# Substitutions in a nanobody directed at a DUF2442 protein

The target was a DUF2442 domain-containing protein from an unclassified Lacihabitans.

Target sequence: MLKINKIINIEPFQITGIFNDGQIKKLDIFPIIQNHIHHKGVKNLLNESVFNNAQLGVFGEIFWSKIVESNDNHLMDYDISPEYFYNNGENVDS

Starting nanobody (numbered sequentially, not by an antibody scheme): QVQLVESGGGLVQAEGSLRLSCLVSGDLFSSNALGWYRQAPGKQREFVARIDSGGNTDYADSVRGRFTISKDNSKKTLYLQMGSLQPEDTAVYYCRLMYAWSYWGQGTQVTVSS

Structure prediction before any mutation:
């Protein structure tokens, strides 16, 4: 199962992670946030203190807990799947 | 918007077989990884199987050799063929589209009686 094993750096708005296959990837999250900015609460990720709270999920995703609101006013997590991160991140020399 | 609708769940005897389907609306089906997850009552949701856009598959150890994930890009449908079913396979099964901000289905119940 492809997953992020460890977050090694968070620099708004980029995250670097080590995958379970040993690959190190760096993903620019800013364009992703911009594409979702119309969803209620997503702009909170542009606050650097909020962005720096990124967490590693049980399925190897990156997530931010309870920062977005659904159309029926329930708080939800924002997440980035390990597959998306792997396929869209740039390789980092170790 | 992307919507995922699971079907094919039900009641089945131990050692039986069942095929789950997940119909995905929208344009993200062919270019992204898809997967099956399950959640038994009182337990955390767990990984079952995944298939990437190139057709490479991976399975949880508990289902390897018994379950087969596949997809049909023309029908935008993800499948899980489940064989040699055991009572511990009883769960709600969810499909997942693995994009930036993952999309999940509402789930389909699978119950395996002894």
């Amino acid at each position: 199962m492809l997953k992020i094993n460890k977050i090694i750096n968070i620099e708004p708005f980029q995250i670097t992670g080590i995958f379970n296959d040993g690959q190190i990837k760096k993903l620019d999250i800013f364009p992703i946030i911009q594409n979702h900015i119309h969803h209620k609460g997503v702009k909170n990720l542009l606050n650097e203190s909020v962005f720096n709270n990124a967490q590693l999920g049980v399925f190897g995703e990156i997530f931010w807990s309870k920062i977005v609101e659904s159309n029926d006013n329930h708080l939800m997590d924002y997440d980035i799947s390990p597959e998306y991160f792997y396929n869209n991140g740039e390789n980092v020399d170790s | 918007q992307v919507q995922l609708v699971e079907s094919g769940g039900g009641l089945v005897q131990a050692e039986g077989s069942l095929r789950l389907s997940c119909l995905v609306s929208g344009d993200l089906f062919s270019s992204n990884a898809l997967g099956w997850y399950r959640q038994a009552p009182g337990k955390q949701r767990e990984f079952v199987a995944r298939i990437d856009s190139g057709g490479n598959t991976d399975y949880a150890d508990s289902v390897r050799g018994r379950f087969t994930i596949s997809k049909d890009n023309s029908k935008k449908t993800l499948y899980l063929q489940m064989g040699s079913l055991q009572p511990e396979d009883t769960a709600v099964y969810y499909c997942r589209l693995m994009y930036a901000w993952s999309y999940w289905g509402q789930g389909t119940q699978v119950t395996v009686s002894s």

All structures and binding effects here are model predictions, and experiments might show otherwise.

1. The first substitution was W101I in the binder's CDR3, where tryptophan lay against target H36, H39, V42, V68 and Y78. Predicted binding was greatly reduced. No reliable pose emerged, perhaps because a short, β-branched side chain could not fill this site.

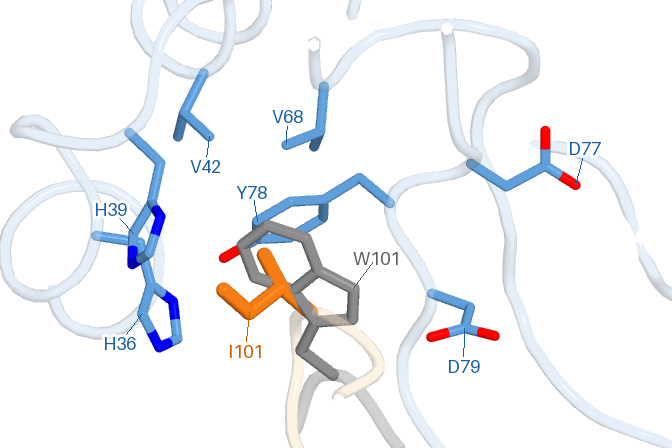
W101I beside target H36, H39 and Y78, with the old side chain gray, the new one orange and target residues blue. Each close-up shows one of several predicted models, with close polar atoms joined by dashes; the text counts only contacts that most of the models share.

2. W101M replaced the same tryptophan, with its contacts to the target's histidines, valines and Y78. The predicted effect was strongly positive, and this became the working design. Methionine gave up the valines, kept H36, H39 and Y78, and formed a backbone-to-backbone hydrogen bond with target D79. The backbone of binder A100 also bonded to target H36. A slim, flexible side chain probably let the loop settle better.

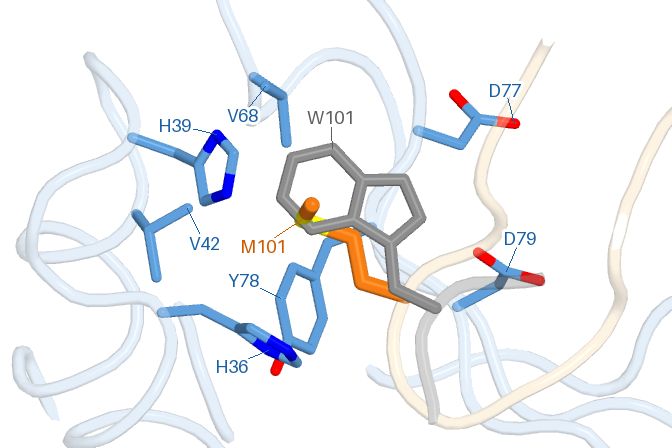
W101M with target H36, H39, Y78 and D79.

3. I51L and Y99H came together. Binder I51, in CDR2, grazed target M1, while Y99, in CDR3, rested on target Y84 and hydrogen-bonded through its backbone to S81. Predicted binding was essentially unchanged, and neither was kept. H99 reproduced the tyrosine's contacts, suggesting that another flat ring could serve. Binder L51, R50 and D52 lost touch with target M1, and the A100 backbone switched from target H36 to Y78.

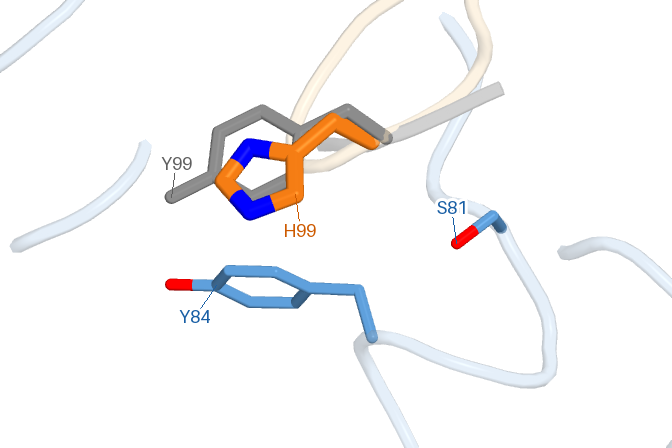
Y99H with target S81 and Y84.

4. M101N put a small amide in place of the methionine that touched target H36, H39 and Y78. This reduced predicted binding. Asparagine retained Y78 and bonded to the target D79 backbone, but lost both histidines, and binder A100 lost its bond to H36. It was probably too short and polar for the site.

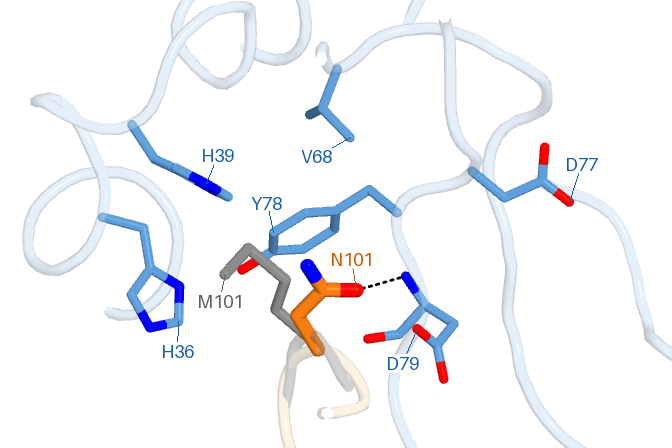
M101N with target H36, H39, Y78 and D79.

5. N32H in CDR1 was paired with N56V in CDR2. Binder N32 had brushed target E83, and N56 had lain against target M1. The predicted effect was negative. H32 only skimmed target S81, E83 and Y84, while V56 made no lasting contact. Losing M1 may have mattered, but the two substitutions could not be separated.

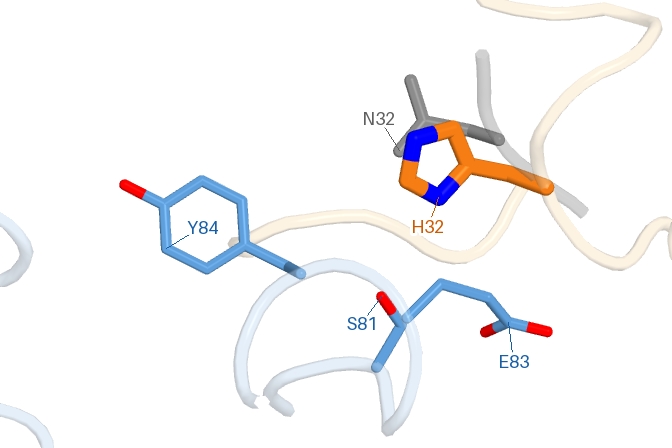
N32H with target S81, E83 and Y84.

6. M101F placed an aromatic ring where methionine met target H36, H39 and Y78. Predicted binding fell. Phenylalanine preserved those contacts and the backbone bond to D79, and even reached target V68, but binder A100 no longer bonded to H36. As with tryptophan, a rigid ring may have left the loop less well seated.

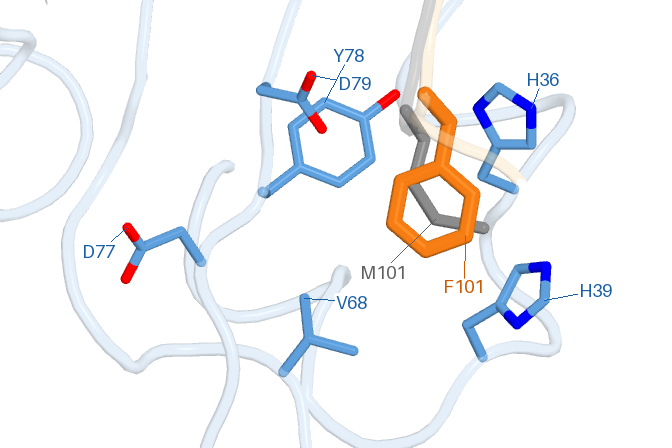
M101F with target H36, H39, V68 and Y78.

7. Y99R exchanged the tyrosine that lay on target Y84 and bonded through its backbone to S81. The effect on predicted binding was negative. Arginine made the same contacts, so these did not explain the loss, though a flexible, charged chain might cover Y84 less well than a ring.

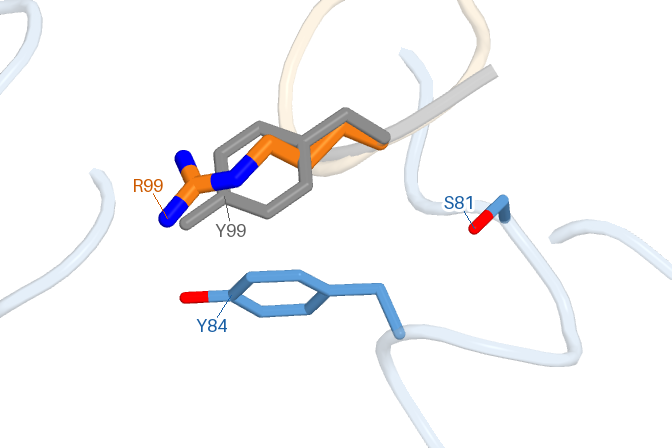
Y99R with target S81 and Y84.

8. M101D introduced a carboxylate at the methionine's site among target H36, H39 and Y78. Predicted binding dropped sharply. Aspartate touched H36 and Y78 and hydrogen-bonded to H39, but the backbones of binder residues 101 and 102 both lost their bonds to target D79. Partly burying a negative charge near that acidic residue was probably costly.

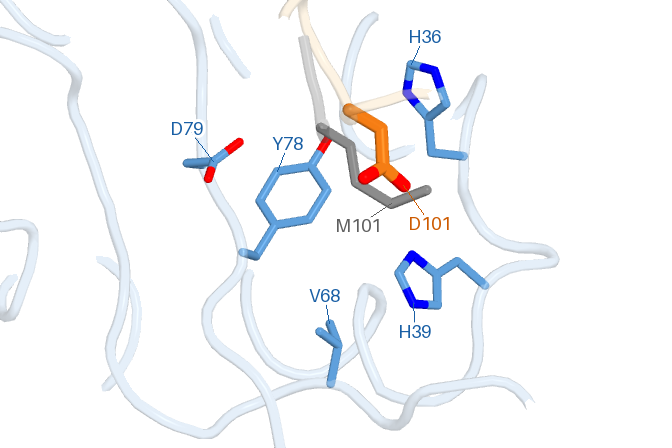
M101D with target H36, H39, Y78 and D79.

9. M98L altered a CDR3 residue whose backbone hydrogen-bonded to target S81. The predicted effect was strongly negative, and the complex could not be modelled with confidence. Leucine has the same backbone, so that bond alone offered no explanation; its branching may have disturbed the loop.

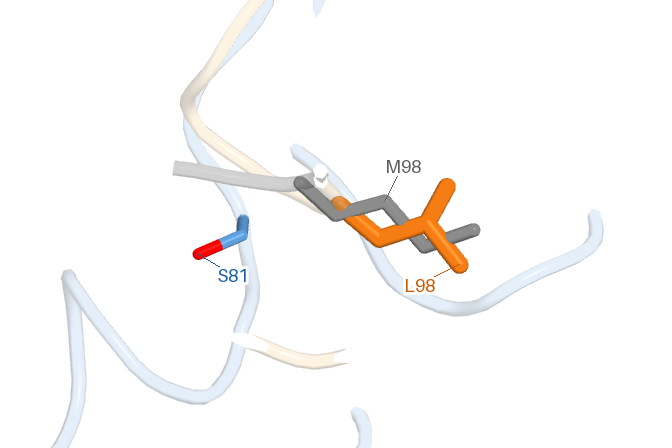
M98L laid onto the working design's pose, beside target S81.

10. I51D was combined with Y99W. Binder I51 had only a glancing contact with target M1, whereas Y99 engaged S81 and Y84. Predicted binding was much reduced, with no dependable pose. Position 51 usually faces a nanobody's core, where a charge would be destabilizing, but the bulkier tryptophan could also have been responsible.

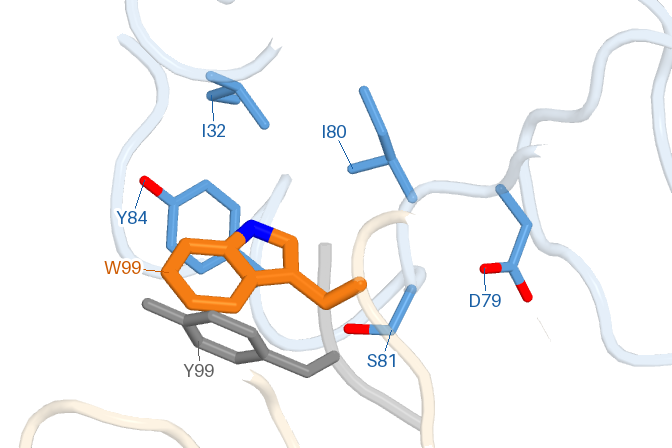
Y99W with target I32, S81 and Y84.

11. Y99I, made alone, removed the ring lying on target Y84, beside the backbone bonds to S81. The result was a large reduction in predicted binding. No convincing pose was found, suggesting that hydrophobicity was not enough and that the side chain's shape mattered.

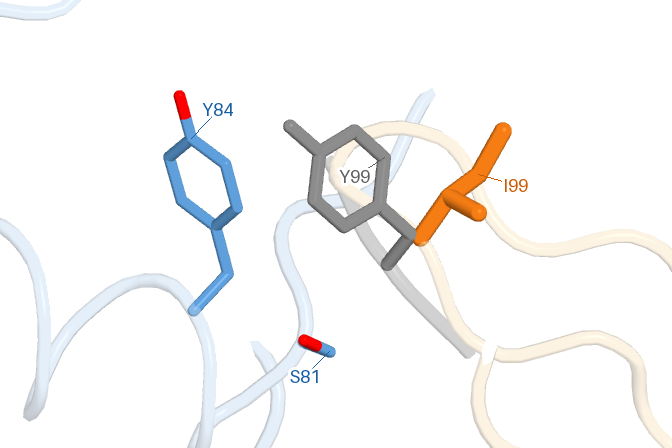
Y99I with target S81 and Y84.

12. Y99P and A100S changed neighboring CDR3 residues. Both originals touched target Y84, and their backbones bonded to target S81 and H36, respectively. Together they had a strongly negative predicted effect and left the pose uncertain. Proline lacks both an aromatic ring and a backbone NH, making it the likelier cause, although serine was never tested alone.

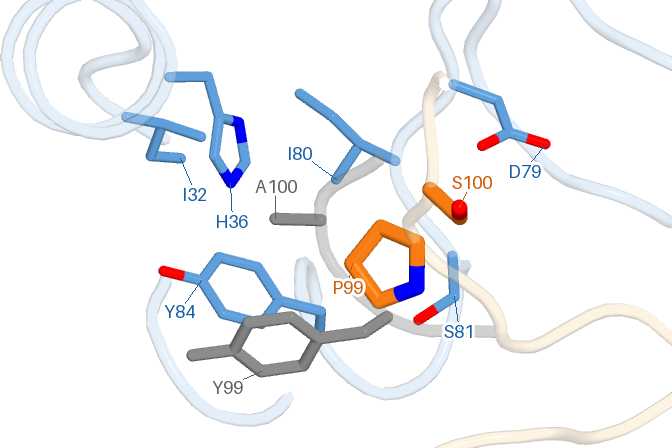
Y99P and A100S with target H36, S81 and Y84.

13. D52Y replaced a CDR2 aspartate that touched target M1 and sat near the like charge of target E83. Predicted binding was greatly reduced, and no credible pose remained. Any relief of repulsion may have been outweighed by the ring's bulk or by a change in CDR2 shape.

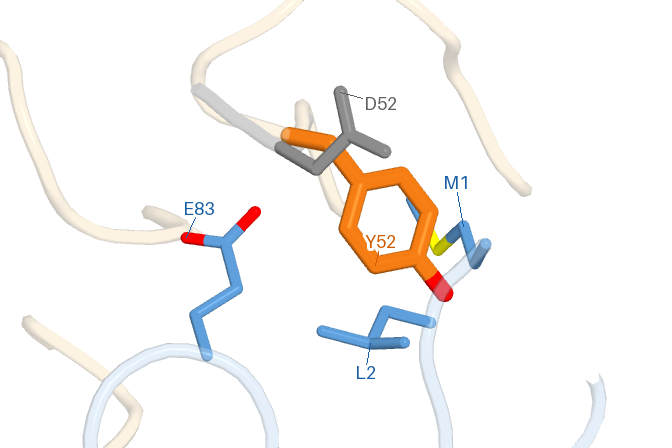
D52Y laid onto the working design's pose, with target M1, L2 and E83.

14. D58Y in CDR2 accompanied A100D in CDR3. Binder D58 had touched target M1, while A100 lay on target Y84 and bonded through its backbone to H36. Predicted binding improved, and both substitutions entered the working design. Y58 contacted target F59 as well as M1. D100 kept Y84, lay against and hydrogen-bonded to H36, and made a backbone bond to target Y78. Elsewhere, binder R45 reached target M76, M98 settled against target D79 and S81, and D52 was no longer near target E83, although R50 lost target M1. Extra nonpolar contact and a carboxylate suited to histidine were both plausible gains, but neither was isolated.

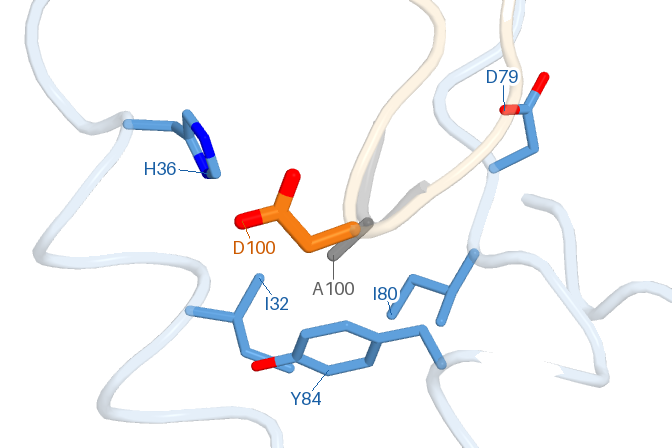
A100D with target I32, H36 and Y84.

15. S53T and Y99L were then made together. Binder S53, in CDR2, just reached target E83, and Y99 still engaged S81 and Y84. The predicted effect was strongly negative, with no trustworthy pose. The resemblance to Y99I pointed to loss of the ring, though threonine may have contributed.

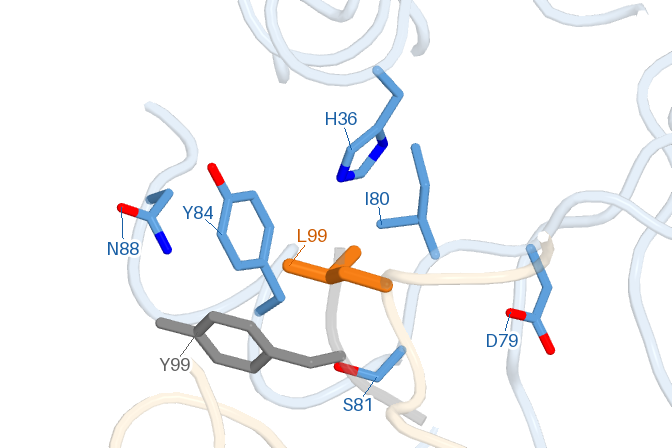
Y99L with target S81, Y84 and N88.

16. Y103R changed a tyrosine at the end of CDR3 that lightly touched target H36. Predicted binding fell steeply, and the binder could not be placed with confidence. So slight a contact hardly explained this; the tyrosine may have supported the loop itself.

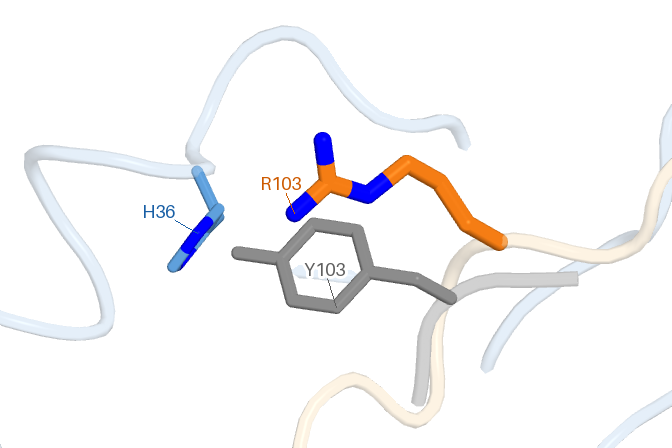
Y103R laid onto the working design's pose, beside target H36.

The best design came from trial 14 and carried D58Y, A100D and W101M. Its predicted binding was much improved over the start, and its interface was modelled with moderate confidence.

Final sequence: QVQLVESGGGLVQAEGSLRLSCLVSGDLFSSNALGWYRQAPGKQREFVARIDSGGNTYYADSVRGRFTISKDNSKKTLYLQMGSLQPEDTAVYYCRLMYDMSYWGQGTQVTVSS

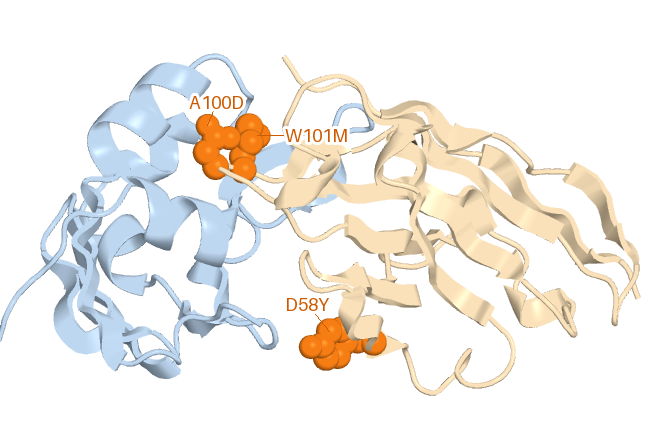
The final complex, with the target pale blue, the binder pale orange and side chains that differ from the start as orange spheres.

For this target, the predictions favored an interface carried by CDR3. Binder R96 formed a salt bridge with target D79, S102 hydrogen-bonded to the same residue, and the Y99 backbone paired with target S81. Around this core, binder F47, R50 and Y58 covered target F59, and framework R45 and W104 met target M76.

The clearest predicted preference was at binder position 101, for a flexible, unbranched, nonpolar side chain against target H36, H39 and Y78. Methionine outperformed the aromatic, β-branched, polar and acidic alternatives tried. Position 99 favored a modest flat ring against target Y84: tyrosine, or possibly histidine. Aspartate at 100, facing target H36, and tyrosine at 58, facing target M1 and F59, were favored as a pair.

The predictions argued against a negative charge at binder position 101, arginine or branched aliphatic residues at 99, and the substitutions M98L, D52Y and Y103R, which were costly even though the original residues had limited contact with the target.